Our target is a bacterial MaoC-like domain-containing protein. The site on it combines a largely nonpolar helical surface with the exposed edge of a β-strand.

Here is the target: MNCDESREYIKIELCQLVRYAHASYDFNPIHTNKDQANKIGLHNVIAHGMYIMGIAAIELTKRFGINHIKEFSARFTSMTFPGEKIKTICTIEKNSLSGEIKVININEEIKLIGTFNLK

And here is the starting binder, a minibinder of 86 residues: NKIDLDFFKFAEDGNRVTFRDPGDKEESKLIFLFFSAISEVIVEGTSEKKIAKQLKELAKNVDEELAEKFIKLFKKAIKNAKKFLQ

A model of the two together, with the target as the first chain:
Amino acid sequence: MNCDESREYIKIELCQLVRYAHASYDFNPIHTNKDQANKIGLHNVIAHGMYIMGIAAIELTKRFGINHIKEFSARFTSMTFPGEKIKTICTIEKNSLSGEIKVININEEIKLIGTFNLK
Amino acid sequence: NKIDLDFFKFAEDGNRVTFRDPGDKEESKLIFLFFSAISEVIVEGTSEKKIAKQLKELAKNVDEELAEKFIKLFKKAIKNAKKFLQ
């Protein structure tokens, strides 16, 4: 069954990244401290990859239900900065148990690309 | 991290993460919900009480002690996130 592709863009903000750091105990300063990010060549802090993967996972649970998720594999293809607007695109062929998921920004830059299997 | 990540594999290069339920284990559902729900509360503002209720319902078919542990960890994670609002 094909997934509906349309969802609204959401804005990624610094406060979300600080909250995620505290919720996840991932305090790598590249996510919360711009000066530390600058020292490694980034112009700003970046979202945790797992935060973005979790956003994609929301679409899987809403579309298919938690009981039906067997596998979700994601590759982080570019960094997400505060101020970016992103959306999740989920695609599955009719009668298939396997599909593809992407997270893109308004310029169609891919932040995450992945596959999933249902059960 | 207090949550067992046996269901998550991280690639050597750090650019790929895989969640897999290799044996239809009921606790994998709790782990996946925990993982996705933290992002959901932060990005969409979904009620932590609603998520805790979902965890309780999902946990009816899992070890009760494990389920209570996940609910407690989830509530603590969200409480920690709320302390540092900007």
């Amino acid at each position: 069954m094909n997934c509906d592709e349309s969802r609204e863009y959401i804005k990624i903000e610094l406060c979300q990244l600080v909250r995620y750091a505290h919720a996840s105990y991932d305090f790598n300063p590249i996510h919360t401290n711009k000066d530390q990010a600058n020292k490694i060549g980034l112009h700003n802090v970046i979202a945790h990859g797992m935060y973005i993967m979790g956003i994609a996972a929301i679409e899987l649970t809403k579309r298919f239900g938690i009981n039906h998720i067997k596998e979700f594999s994601a590759r982080f293809t570019s960094m997400t900065f505060p101020g970016e607007k992103i959306k999740t695109i989920c695609t599955i062929e009719k009668n298939s148990l396997s599909g593809e998921i992407k997270v893109i920004n308004i310029n169609e830059e891919i932040k995450l690309i992945g596959t999933f299997n249902l059960k | 991290n207090k949550i067992d990540l046996d269901f998550f594999k991280f690639a050597e290069d750090g650019n790929r993460v895989t969640f897999r339920d290799p044996g239809d284990k009921e606790e994998s559902k709790l782990i996946f919900l925990f993982f996705s729900a933290i992002s959901e509360v932060i990005v969409e503002g979904t009620s932590e009480k609603k998520i805790a209720k979902q965890l309780k319902e999902l946990a009816k078919n899992v070890d009760e002690e494990l389920a209570e542990k996940f609910i407690k960890l989830f509530k603590k994670a969200i409480k920690n996130a709320k302390k540092f609002l900007q």

The binder's second strand pairs with target residues K70 to F76, while its first helix lies across the target's helices. Every structure and outcome here is a computed prediction, untested by experiment. We compare each mutant with the parent, meaning the best design up to that point.

We begin in the first helix with F35I, which is predicted to bind the target more weakly. The phenylalanine covers target M50, M53, G54 and A57, whereas isoleucine reaches only M50. The small side chains there probably leave a hollow that a broad ring fills better.

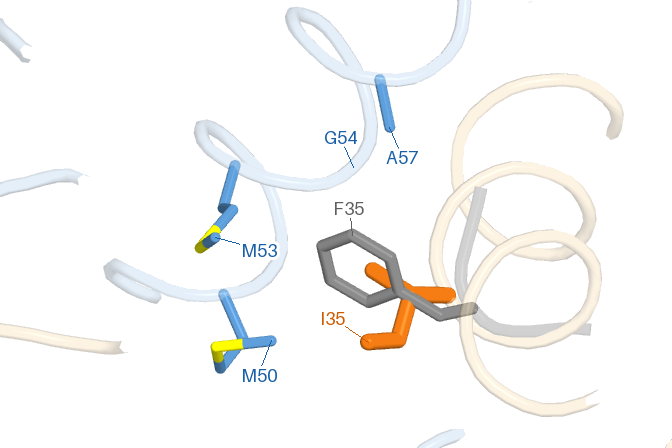
F35I beside target M50, M53, G54 and A57, with the old side chain gray, the new one orange and the target blue. In every panel, a dashed line is a polar contact in that particular model; the text follows the consensus of the predictions, so the two can differ.

If the binder takes S39A, V43F and L85A, its complex is expected to form about as readily. F43 touches more nonpolar target surface than valine does, but A39 loses the serine's hydrogen bond to the backbone of target Y51, and A85 scarcely reaches target R19. Gains and losses may cancel, and we keep the parent.

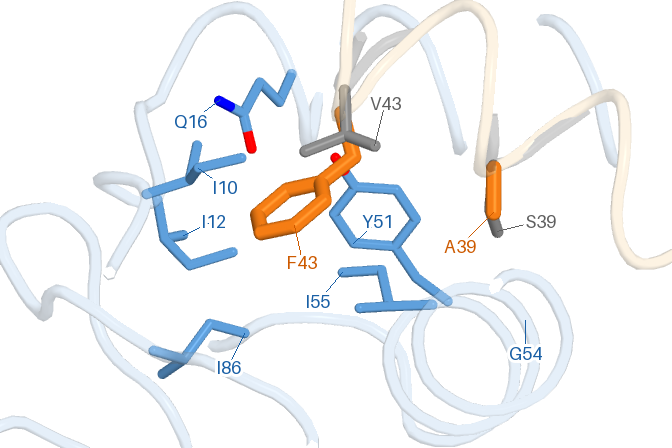
V43F and S39A among target I10, I12, Y51, G54, I55 and I86.

With V43F alone in place, predicted binding rises. Valine meets only target I10 and I55; the ring adds I12, Y51 and I86, apparently filling a hydrophobic pocket. This suggests that S39A, L85A or both offset its benefit a moment ago. V43F becomes the parent.

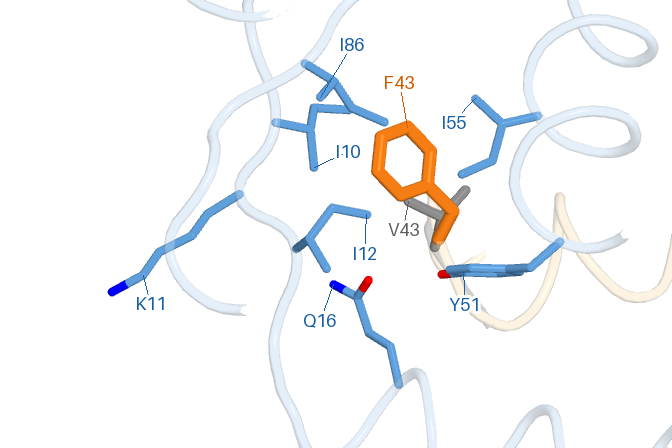
V43F with target I10, I12, Y51, I55 and I86.

Judged against that parent, L5F, D6K and R16F together confer improved binding in the prediction. F5 settles against target M50, which leucine only grazes. F16 gives up a hydrogen bond to target S73 but lies along S73, A74 and R75, and removes a positive charge from beside R75. Position 6 has no lasting contact either way. We cannot apportion the credit, and all three are carried forward.

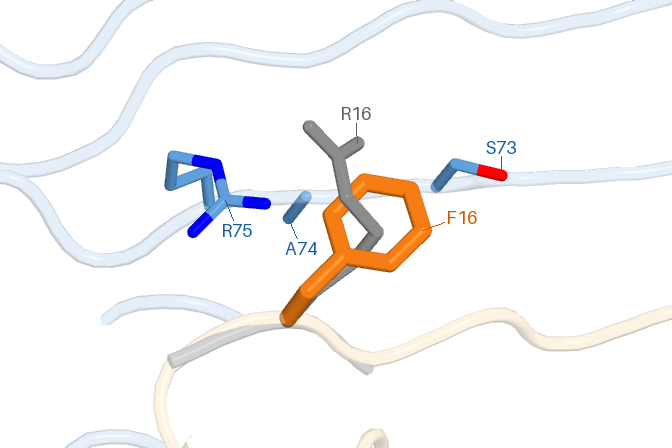
R16F next to target S73, A74 and R75.

Next is T18N, in the pairing strand, and this mutant is predicted to bind far more weakly. Asparagine hydrogen-bonds to target E71 and S73 but loses threonine's snug fit against them, and binder F5 and V17 slip off target M50. Threonine's branched, strand-favoring shape may matter more than an added hydrogen bond.

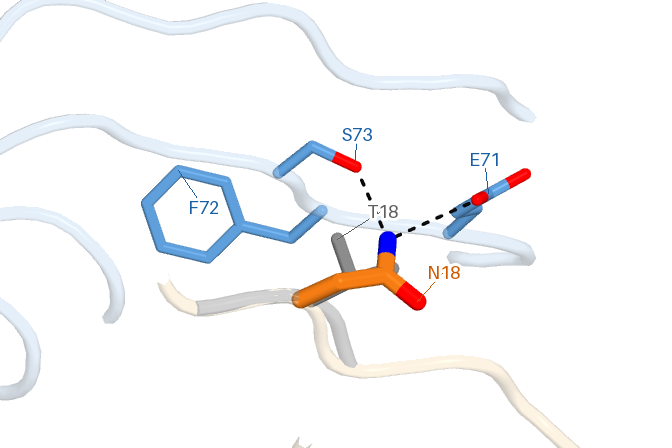
T18N opposite target E71, F72 and S73.

If the binder takes E12F, I38V and F84H, the modelled complex forms less readily. F12 reaches target M50, but binder F8 loses it. V38 still touches target Y20, and H84 hydrogen-bonds to target H22 while letting go of V18. Lost nonpolar contact may outweigh the gains, though no single replacement can be blamed.

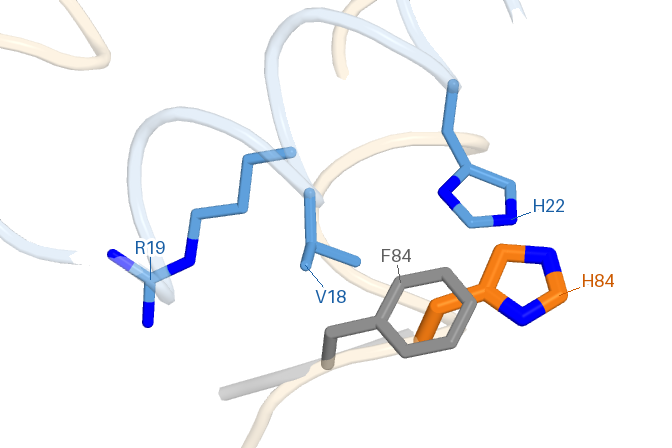
F84H near target V18, R19 and H22.

With D21L in place, predicted binding falls steeply. The aspartate, just past the pairing strand, forms a salt bridge with target K119 and hydrogen bonds involving the backbone at target K70. Leucine loses these and only brushes K70. This end of the strand seems to need its polar anchor.

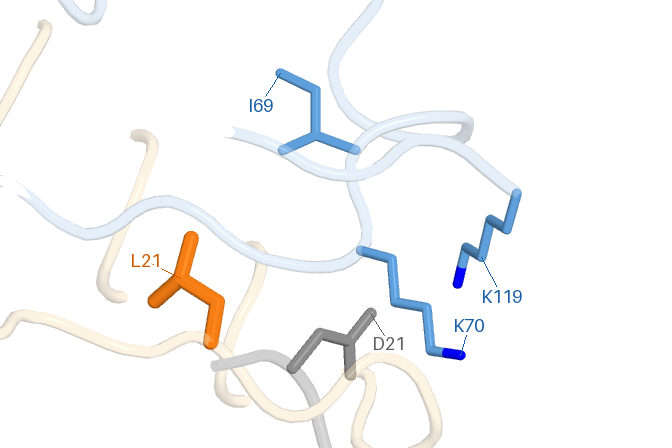
D21L with target I69, K70 and K119.

Relative to the parent, L85E makes no appreciable change to computed binding. In this parent, neither leucine nor glutamate at the binder's tail holds a steady contact with the target, which probably explains the tolerance. We keep leucine.

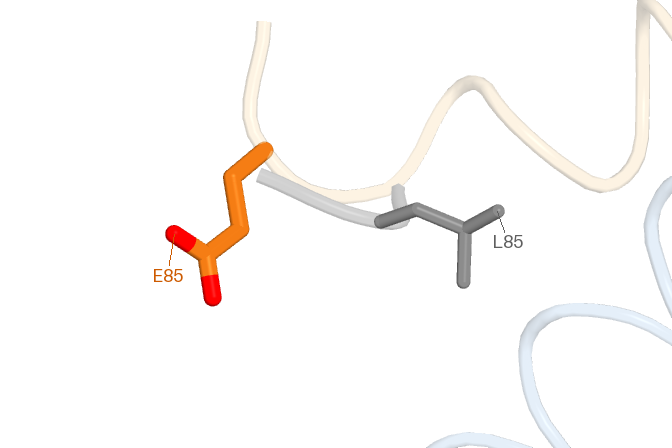
L85E, with the old binder laid onto the new pose and no target residue close enough to draw.

Back in the first helix, the F43M mutant is expected to bind more weakly. Methionine retains target I10 and I55 and gains I58, but no longer nestles against I12, Y51 and I86. Binder E44 also loses its salt bridge to target K62. A flexible chain appears to fill this pocket less well than a ring.

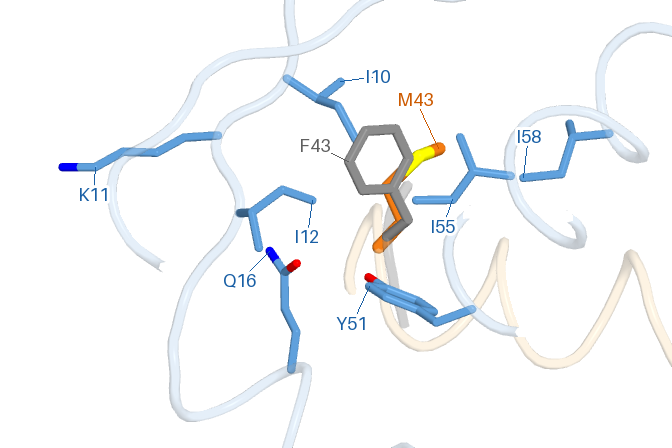
F43M among target I10, I12, Y51, I55 and I58.

Give the binder K29L, F32T and A77L, and its complex is predicted to form far less readily. No reliable placement emerges, so we cannot read new contacts. In the parent, K29 touches target I66 and N67, A77 touches target A23, and F32 spans target A57, T61, I66, I69 and F72. Losing that ring is a plausible cause, but it is not isolated.

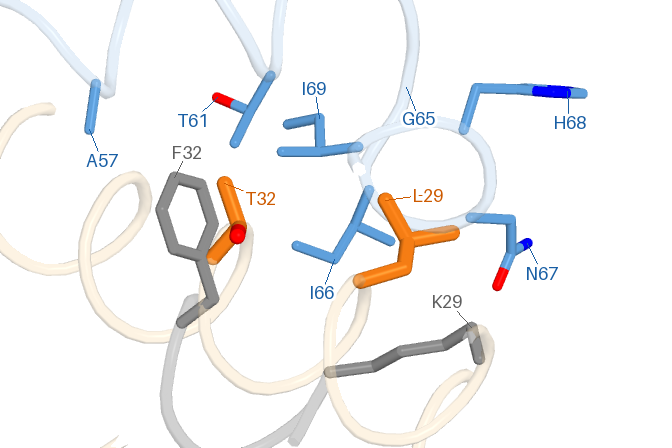
F32T and K29L, laid onto the parent's pose, near target A57, T61, I66, N67 and I69.

With K2Y, V17F and E44R in place, modelled binding drops sharply. Y2 leaves target Y25, and R44 trades contacts with target I58 and K62 for a salt bridge to E59. F17 keeps valine's nonpolar partners but loses the backbone hydrogen bond to target A74, while binder T18 loosens against target E71 and S73. The bulkier ring may pry the strands apart, though the other replacements could contribute.

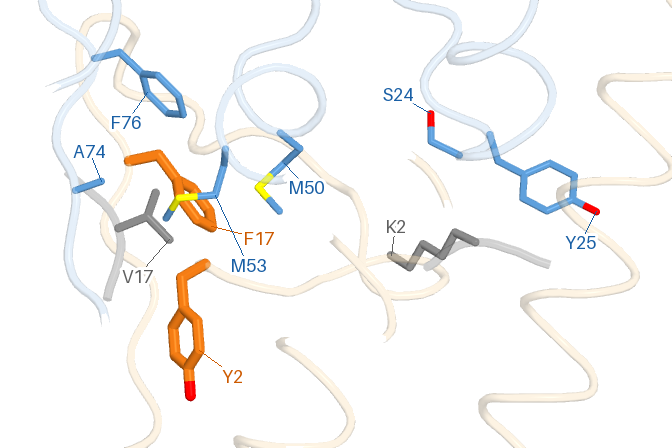
V17F and K2Y with target Y25, M50, M53, A74 and F76.

Compared with the parent, N15D confers diminished binding in the prediction. The asparagine's backbone hydrogen-bonds to that of target F76. Aspartate loses this bond and forms no salt bridge with nearby target R75, so the new charge seems to disturb the pairing without repaying it.

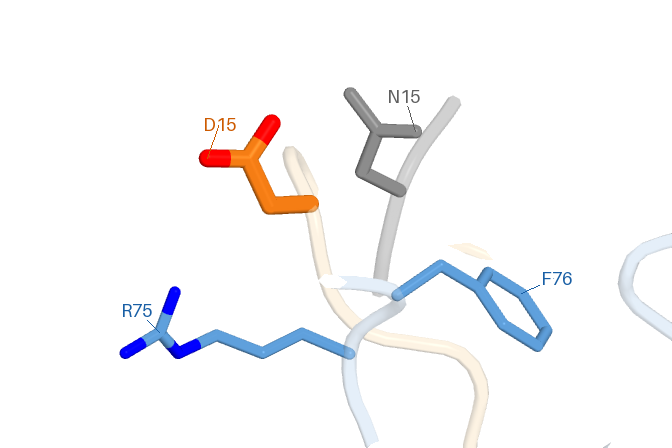
N15D beside target R75 and F76.

All told, the mutant with R20K, E40D and A81V is predicted to bind much more weakly. K20 only skims target K70 and E71, D40 still touches target I58, and V81 adds target A23 to R19. Binder F32 loses target T61, but these modest shifts do not explain so large a drop.

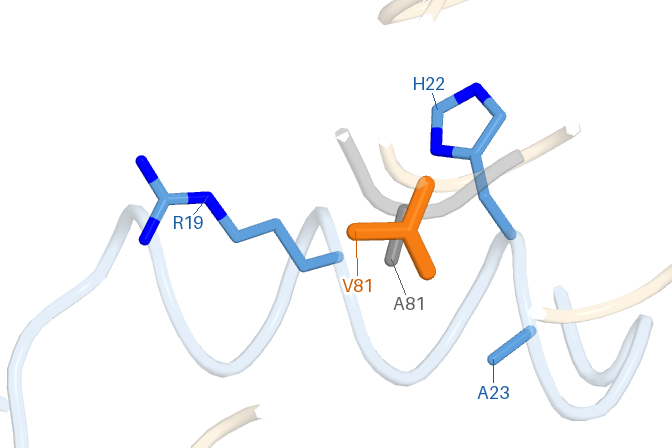
A81V against target R19, H22 and A23.

If the binder takes F16L, the complex should form about as readily, by prediction. Leucine keeps target R75 while giving up S73 and A74. An aromatic ring therefore seems dispensable here, and an uncharged side chain against R75 may be enough. The parent keeps F16.

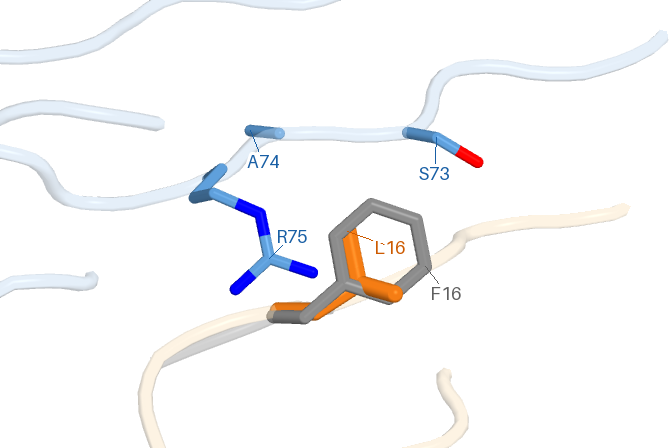
F16L alongside target S73, A74 and R75.

With E40K, F43A and F84W in place, computed binding falls. K40 still touches target I58, and W84 hydrogen-bonds to target H22 but loses V18. A43 no longer reaches target I10, I12 or I86. An emptied pocket fits what we see with valine and methionine, though it need not be the whole cause.

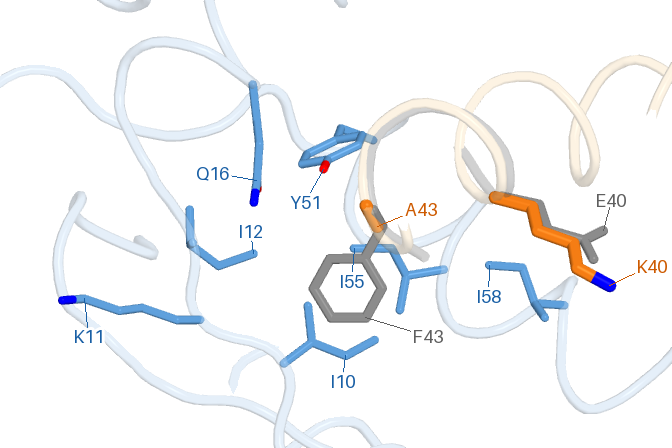
F43A and E40K with target I10, I12, Y51, I55 and I58.

Set against the parent, I3V, F5S and F19V confer greatly diminished binding in the model. V3 loses target S24, and S5 loses target M50. V19 preserves the backbone hydrogen bond to target F72, yet binder F16 and F32 each shed some contact. Shrinking these side chains together may weaken both the interface and the binder's own packing.

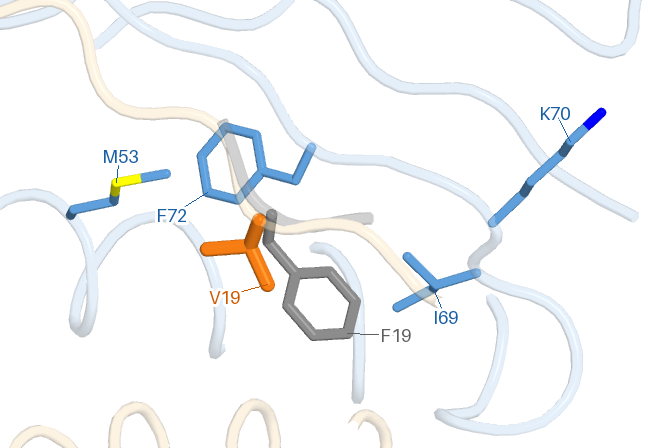
F19V near target M53, I69, K70 and F72.

Overall, the K29E mutant is predicted to bind about the same. Glutamate turns a like-charge encounter with target K119 into a salt bridge, keeping target N67 but losing I66. The trade may be even, or the charge pair too exposed to water to count for much. We keep lysine.

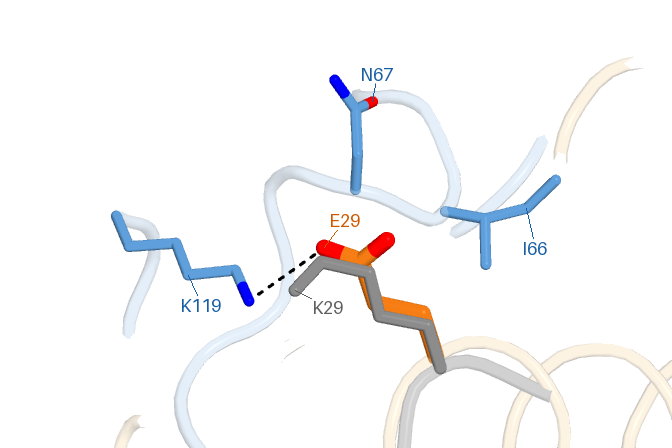
K29E with target I66, N67 and K119.

If the binder takes K2E, L33M and I38N, its complex is expected to form far less readily. The model cannot place this mutant with any certainty. In the parent, K2 touches target Y25, L33 hardly reaches target I66, and I38 rests on target Y20. Making that last contact polar could be costly, but the cause remains unresolved.

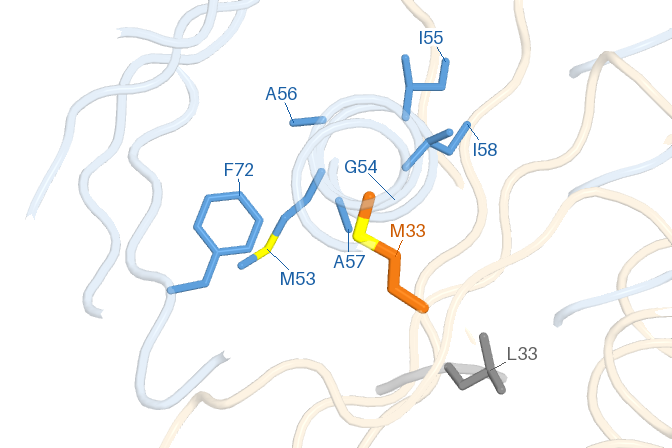
L33M, laid onto the parent's pose, near target M53, G54, A57, I58 and F72.

The best design overall thus carries L5F, D6K, R16F and V43F. It is predicted to bind better than the start, with a confidently modelled interface.

Here is its sequence: NKIDFKFFKFAEDGNFVTFRDPGDKEESKLIFLFFSAISEVIFEGTSEKKIAKQLKELAKNVDEELAEKFIKLFKKAIKNAKKFLQ

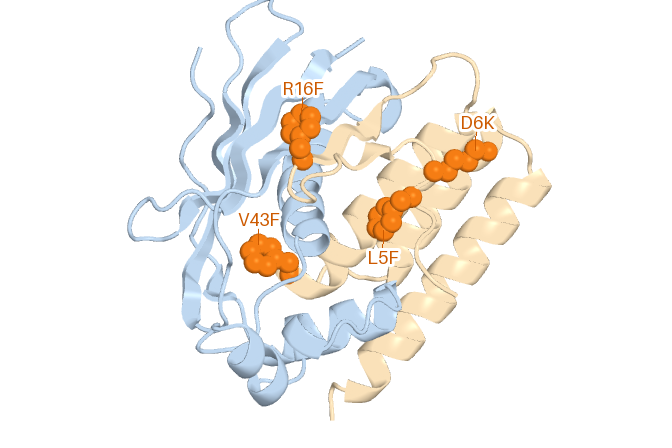
The final complex, with the target pale blue, the binder pale orange and the side chains that differ from the start as orange spheres.

So what does this target want from a binder? On the helical surface, the predictions favor broad aromatic side chains: phenylalanine at binder position 43 for the pocket of target I10, I12, Y51, I55 and I86, and at position 35 over target M50, M53, G54 and A57. Binder F32, I38 and F84, and the phenylalanines around target M50, also look worth keeping, although that evidence comes from combined replacements.

Along the strand edge, the predictions favor unbroken backbone pairing, with binder N15 at target F76, a branched T18 against target E71 and S73, and an acidic D21 by target K70 and K119. A compact valine probably suits binder position 17, and either phenylalanine or leucine suits position 16. Binder positions 29 and 85 tolerate a change of charge.

What the predictions advise against is underfilling the hydrophobic hollows, disturbing the strand pairing, or counting on a new hydrogen bond or salt bridge to improve on a close fit.